Q: An exposed tryptophan sits on a helix at this site on a glutaredoxin family protein from Actinomycetota. The binder is a 91-residue helical miniprotein.

Target sequence: MARRPEVTLYKASGCHLCERALQVVEEVRAEREFELRVVGIDGDPELEARYREWLPVVEIDGRRAFVYHVQAADLRRRLAGSE

Starting binder: SEEEETAADLPSWTASDILELARRAERIARKIVEEGERDPEEARRELAQQMEIAILFQRMELRRRPGSADARRLRESLARLERIYRRFMAQ

The predicted pose of the binder on its target:
């Protein structure tokens, strides 16, 4: 069986676009199970330097897939192709 | 189509969220174009895509609600983003 994809959402406190992205990711997850990691970058210097200005950032299996806006249909396609 | 699928997300977006998306994309693009900052090539591709989405969302929101309280801000933001987008893509 194909390995279950791992989706990581990077976010920060007070980030409204991050909350919107999380809602989309969770909506897709309700339809198809995948591993979801939600990582807050607040207070982590390396994560802050890497992700702050691009938030929200979504990676799929460690590769950047979305910044700012997560297109639900595109996310579904990428997850279907990883099976 | 990809544009049609992206446009389907718009009804759940507020004008405030659309403006915030546009502002974030504009700010980084301006740093690259005007200040000479370098970003990884992959990051440039994602930024270009998000500017295109922000332009699309602003245009659609203005068509949907041309007389809204946010219409002036959206028009001003759209004009700025289109200008920097053209310069960004010319590099």
């Amino acid at each position: 069986m194909a390995r279950r994809p791992e989706v990581t959402l990077y976010k920060a406190s007070g980030c409204h676009l991050c909350e919107r992205a999380l809602q989309v990711v969770e909506e897709v997850r309700a339809e198809r199970e995948f591993e979801l990691r939600v990582v807050g970058i607040d207070g982590d210097p390396e994560l802050e330097a890497r992700y702050r200005e691009w938030l929200p950032v979504v990676e799929i299996d460690g590769r950047r897939a979305f910044v700012y806006h997560v297109q639900a249909a595109d996310l579904r396609r990428r997850l279907a192709g990883s099976e | 189509s990809e544009e049609e699928e992206t446009a389907a997300d718009l009804p759940s977006w507020t004008a405030s969220d659309i403006l915030e998306l546009a502002r974030r994309a504009e700010r980084i693009a301006r740093k690259i174009v005007e200040e000479g900052e370098r970003d990884p090539e992959e990051a440039r591709r994602e930024l270009a895509q998000q500017m295109e989405i922000a332009i699309l969302f602003q245009r659609m929101e203005l068509r949907r609600r041309p007389g809204s309280a946010d219409a002036r801000r959206l028009r001003e933001s759209l004009a700025r983003l289109e200008r920097i987008y053209r310069r960004f893509m010319a590099q």

How do they meet?

A: That tryptophan, the target's Trp54, lies with Glu53 against the binder's second helix and also meets the third. A target loop carrying Tyr68 and His69 contacts both helices, while the target's Leu17 and Arg20 lie near the start of the second. All structures here are computed, and each replacement's effect is inferred from the predicted interface, not measured.

Q: The binder's Ile28, in helix 2, rests against the target's Glu53 and Trp54, and its loop residue Asp39 just grazes Trp54. Is the binder improved by I28K/D39E?

A: It appears so, with a large predicted gain, and both replacements are kept. Lys28 forms a salt bridge with Glu53 while still lying against Trp54, and Glu39 now packs against that ring. Lysine plausibly supplies both a nonpolar stem and a complementary charge, and glutamate extra reach, but their contributions cannot be separated.

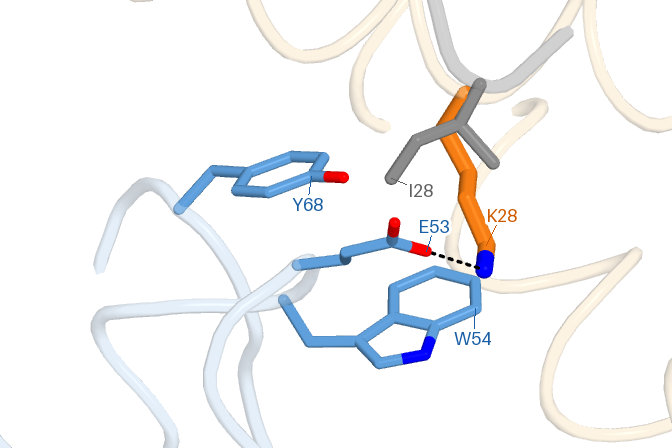
I28K beside the target's Glu53, Trp54 and Tyr68, with the old side chain gray, the new one orange and target residues blue. In every panel, a dashed line is a polar contact in that particular model; some don't hold up in repeat predictions, and the text doesn't count them.

Q: In helix 3, the binder's Phe57 leans on the target's His69. What does F57I do to the strength of the complex?

A: It is predicted to weaken it, so Phe57 stays. Ile57 finds no lasting contact, and the binder's Asp9 also loses its hydrogen bond and packing with His69. The aromatic ring may help position the histidine in a way the shorter isoleucine cannot.

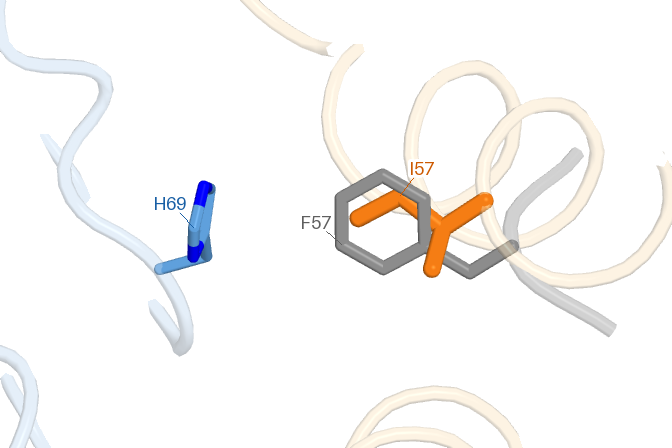
F57I with the target's His69.

Q: That Asp9 reaches the target's His69 from binder helix 1. Can you tell me whether D9E damages the interface?

A: No, it likely benefits predicted binding, and it is carried forward. Glu9 keeps the hydrogen bond, though not the packing. Elsewhere, the binder's Ile53 gains contact with His69, and its Glu2 pairs with the target's Arg77. The longer side chain may let the helices settle more comfortably.

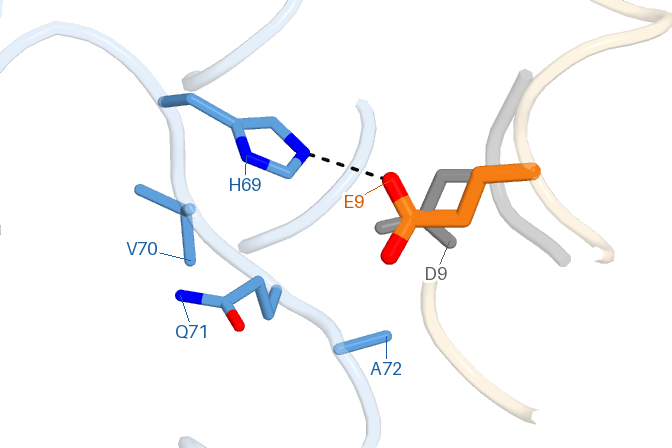
D9E with the target's His69, Val70, Gln71 and Ala72.

Q: The binder's Leu21, in helix 2, touches the target's Tyr68, and its Leu47, in helix 3, touches Trp54. Could L21I/L47K give a tighter hold?

A: No, the modelled hold is far looser than in the best design so far, and both leucines stay. The binder cannot be placed reliably, so there are no contacts to interpret. Branching near the backbone at 21 or a charge in a nonpolar spot at 47 could be responsible.

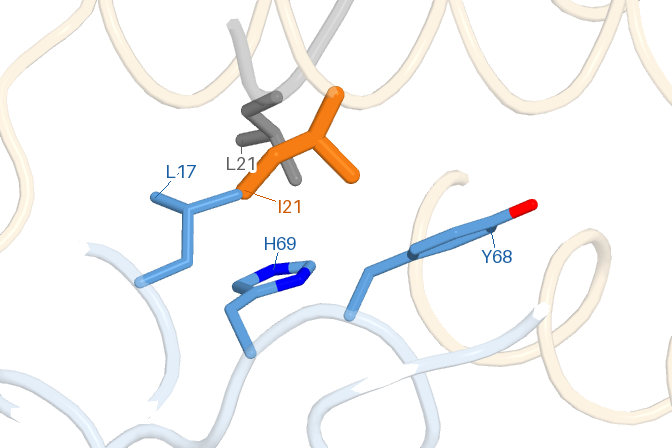
L21I with the target's Leu17, Tyr68 and His69.

Q: Ala25, in binder helix 2, sits against the target's Tyr68. Does A25V improve the binder?

A: The prediction says so, and Val25 is kept. It still meets Tyr68, while the binder's Leu21 gains contact with the target's Leu17, and its Leu47 with Tyr68. Fuller nonpolar packing seems to outweigh losing the Glu2 salt bridge and the contact between the binder's Ile53 and the target's Gln71.

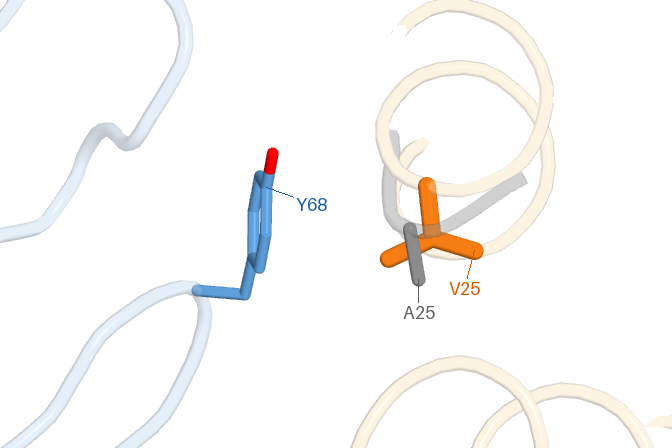
A25V with the target's Tyr68.

Q: The binder's Glu2, in helix 1, now has no stable partner, and its Leu21 lies against the target's Leu17 and Tyr68. How does E2L/L21A affect the strength of the complex?

A: It weakens it greatly in the prediction, and neither replacement is kept. Leu2 only brushes the target's Arg77, and Ala21 keeps Leu17 but loses Tyr68. A gap beside the tyrosine is a plausible cause, although neither replacement is seen alone.

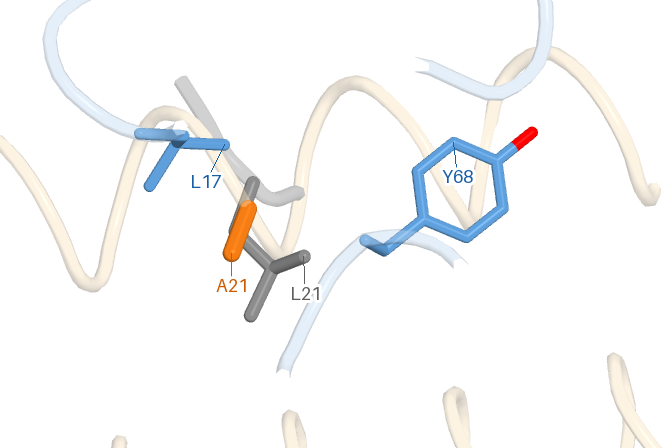
L21A with the target's Leu17 and Tyr68.

Q: Gln50, in binder helix 3, contacts the target's Tyr68 and hydrogen-bonds to His69. Does Q50L damage the interface?

A: Yes, binding is expected to suffer badly, so Gln50 stays. Leu50 still touches Tyr68, but its side chain cannot hydrogen-bond. The binder's Ala43 and Leu47 also come away from the target's Trp54, and Leu47 from Tyr68, suggesting that glutamine helps seat the whole helix.

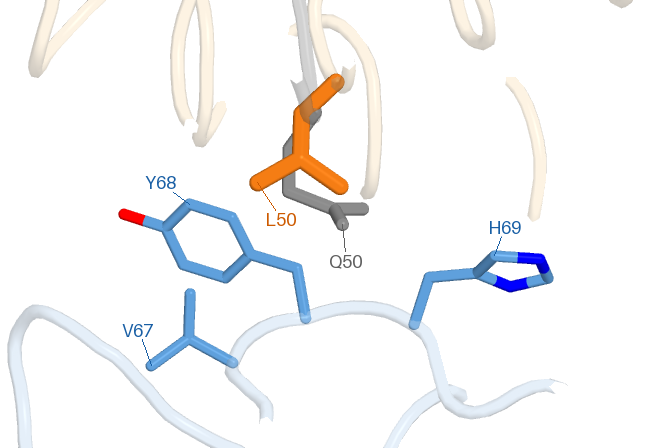
Q50L with the target's Val67, Tyr68 and His69.

Q: The binder's loop residue Glu39 lies against the target's Trp54. Could E39I tighten the hold?

A: No, the predicted hold is looser, and Glu39 remains. Ile39 still meets Trp54, while the binder's Leu47 loses that contact. Greater hydrophobicity here apparently brings no benefit in itself.

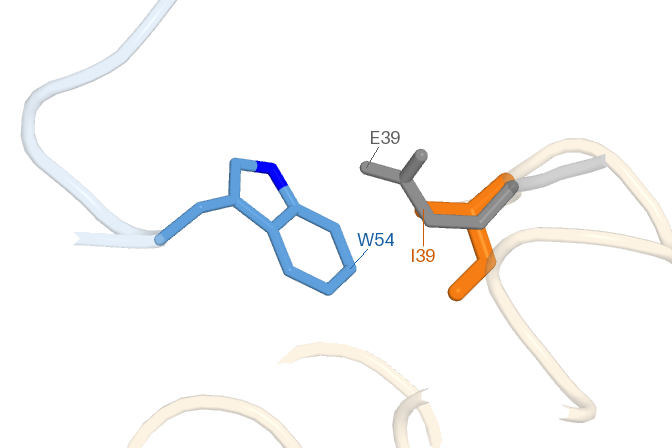
E39I with the target's Trp54.

Q: Glu46, in binder helix 3, forms a salt bridge with the target's Arg64. Is the binder improved by E46L?

A: It appears so: computed binding improves, making this the best design so far. Leu46 lies across the target's strand residues Arg64, Ala65 and Val67. The binder's Gln50 adds a hydrogen bond to the His69 backbone, and its Glu2 regains Arg77. Covering this largely nonpolar patch seems worth more than the salt bridge, even with the binder's Arg45 now near the target's like-charged Arg78.

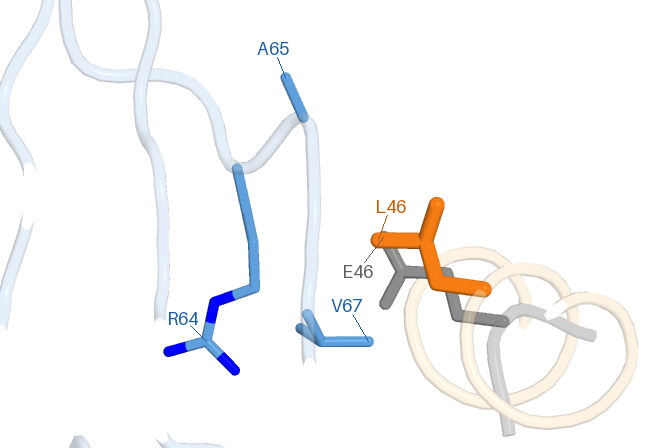
E46L with the target's Arg64, Ala65 and Val67.

Q: In that design, the binder's Glu39 still rests on the target's Trp54. What does E39V do to the strength of the complex?

A: Nothing notable is predicted, so Glu39 stays. Val39 touches Trp54, and the binder's Leu47 loses it, just as with isoleucine. The contacts do not explain the different outcomes, though the parent designs differ at position 46.

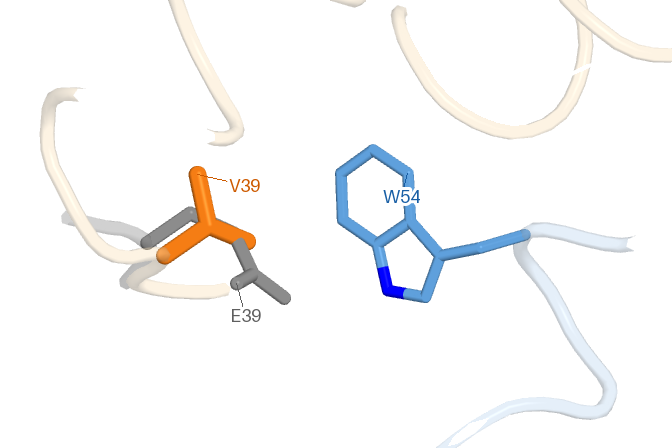
E39V with the target's Trp54.

Q: Returning to the binder's Leu21, against the target's Leu17 and Tyr68, can you say whether L21F harms the interface?

A: Yes, modelled binding suffers, and leucine is retained. Phe21 keeps both partners and adds the target's His69. However, the binder's Glu2 and Glu5 lose their salt bridges to Arg77, and Glu5 leaves the target's Ala73. The bulkier ring may tilt helix 1 away.

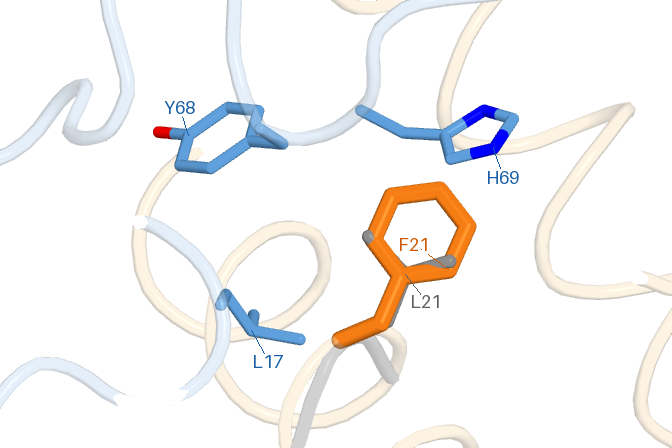
L21F with the target's Leu17, Tyr68 and His69.

Q: The binder's Gln50 now touches the target's Val67 and Tyr68 and hydrogen-bonds to both backbone and side chain of His69. Could Q50Y give a tighter hold?

A: No, a much looser one is predicted, and it is dropped. Tyr50 packs along the same residues and bonds to the His69 backbone and the target's Gln71, but not to the histidine ring. The binder's Leu46 loses Arg64, and its Lys31 stops packing against Glu53. Glutamine's slim shape and amide probably fit where a large ring shifts the binder.

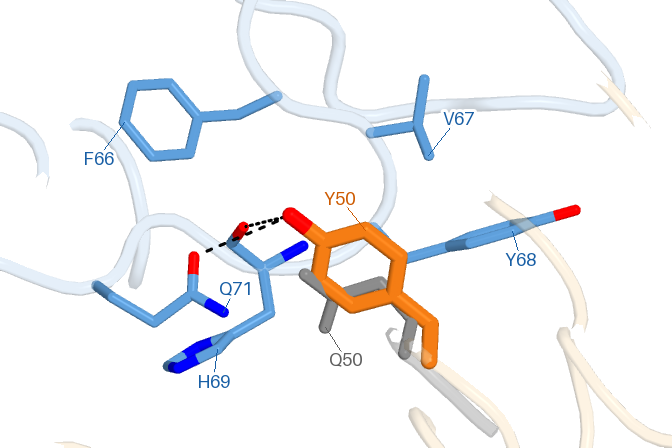
Q50Y with the target's Phe66, Val67, Tyr68, His69 and Gln71.

Q: With the binder's Leu21 on the target's Leu17 and Tyr68, and its Glu39 on Trp54, is L21F/E39Y an improvement?

A: It appears not; predicted binding worsens sharply, and neither is kept. Phe21 again adds His69, and Tyr39 lies against Trp54. The binder's Gln50 gains a bond to the target's Val67 backbone, but its Glu5 loses the Arg77 salt bridge and its Lys31 the Glu53 packing. Since L21F alone costs less, tyrosine probably adds to the harm.

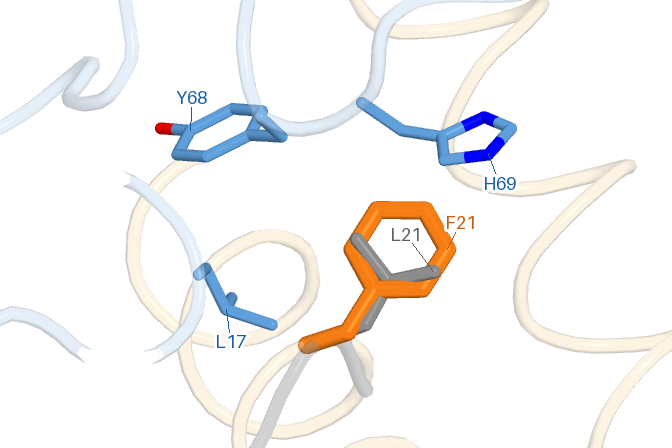
L21F, from the paired replacement, with the target's Leu17, Tyr68 and His69.

Q: Arg24, in binder helix 2, hydrogen-bonds to the target's backbone at Arg52 and Leu55 and leans on Tyr68. What does R24V do to the complex's strength?

A: Nothing notable in the prediction, so Arg24 stays. Val24 gives up the hydrogen bonds, keeps Tyr68 and adds the target's Leu17. Nonpolar packing may roughly repay the polar loss.

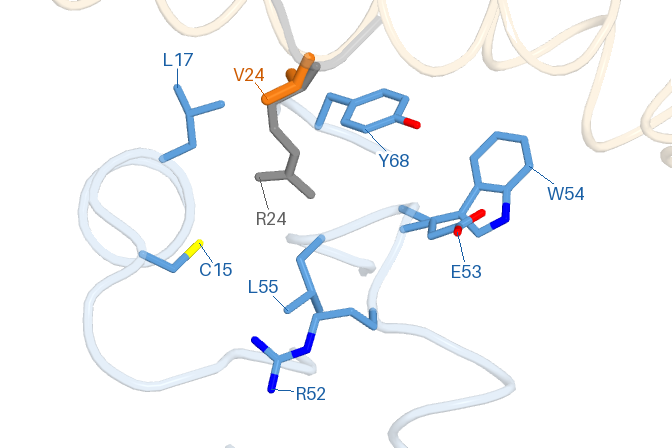
R24V with target residues including Leu17, Arg52, Leu55 and Tyr68.

Q: The binder's Leu21 meets the target's Leu17 and Tyr68, and its Leu46 covers Arg64, Ala65 and Val67. Would L21K/L46Y damage the interface?

A: Yes, computed binding suffers greatly, and both leucines remain. Lys21 loses Tyr68, Tyr46 trades its packing for a hydrogen bond to the Ala65 backbone, and the binder's Gln50 loses its bonds to His69. Both replacements put polar groups on nonpolar patches, so either could be at fault.

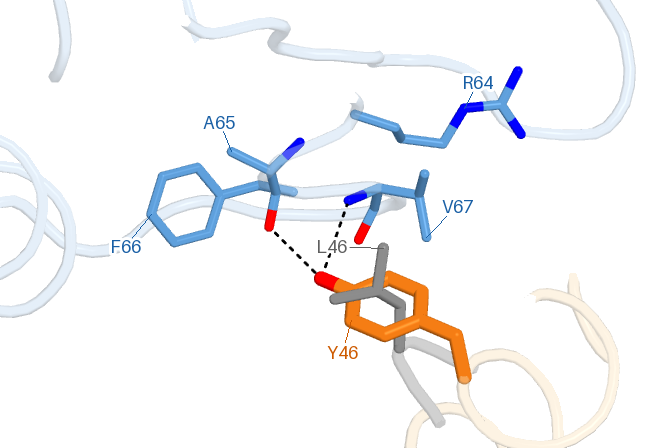
L46Y with the target's Arg64, Ala65, Phe66 and Val67.

Q: Glu76, in binder helix 4, makes no consistent contact with the target. Could E76R tighten the hold?

A: No, the predicted hold stays similar, and Glu76 is kept. Arg76 finds no partner either, as suits a position away from the interface. The binder's Arg45 is no longer close to the target's Arg78, without evident benefit.

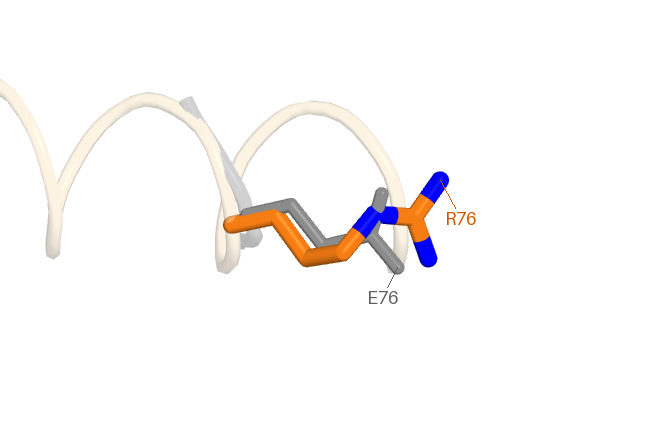
E76R, with no target residue near enough to draw.

Q: Which design is best overall?

A: The one carrying D9E/A25V/I28K/D39E/E46L. Its interface is confidently modelled, and its predicted binding is far better than the starting binder's.

Its sequence: SEEEETAAELPSWTASDILELARRVERKARKIVEEGEREPEEARRLLAQQMEIAILFQRMELRRRPGSADARRLRESLARLERIYRRFMAQ

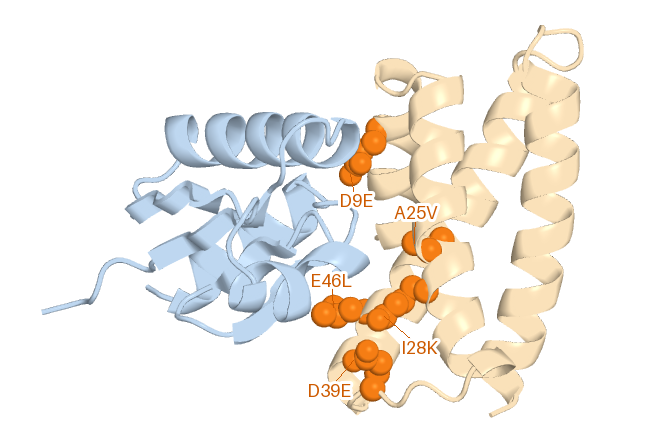
The whole final complex, with the target pale blue, the binder pale orange and side chains that differ from the start as orange spheres.

Q: What does this target want from a binder?

A: The predictions favor medium-sized aliphatic side chains at the center: binder Leu21 and Val25 against the target's Tyr68, and Leu46 over the strand from Arg64 to Val67. Around the target's His69, they favor hydrogen bonds from binder Gln50 and Glu9, with an aromatic ring at 57. At the target's Glu53 and Trp54, they favor Lys28 together with Glu39, combining a salt bridge with packing against the tryptophan. Binder position 24 tolerates valine, and 76 tolerates a charge reversal.

They disfavor leucine or tyrosine at binder position 50, phenylalanine at 21, and isoleucine at 39 or 57. Shrinking or charging 21, charging 47 and placing tyrosine at 46 also look risky, though these appear only in paired replacements. A larger side chain that gains local contacts can still lower predicted binding when contacts elsewhere give way.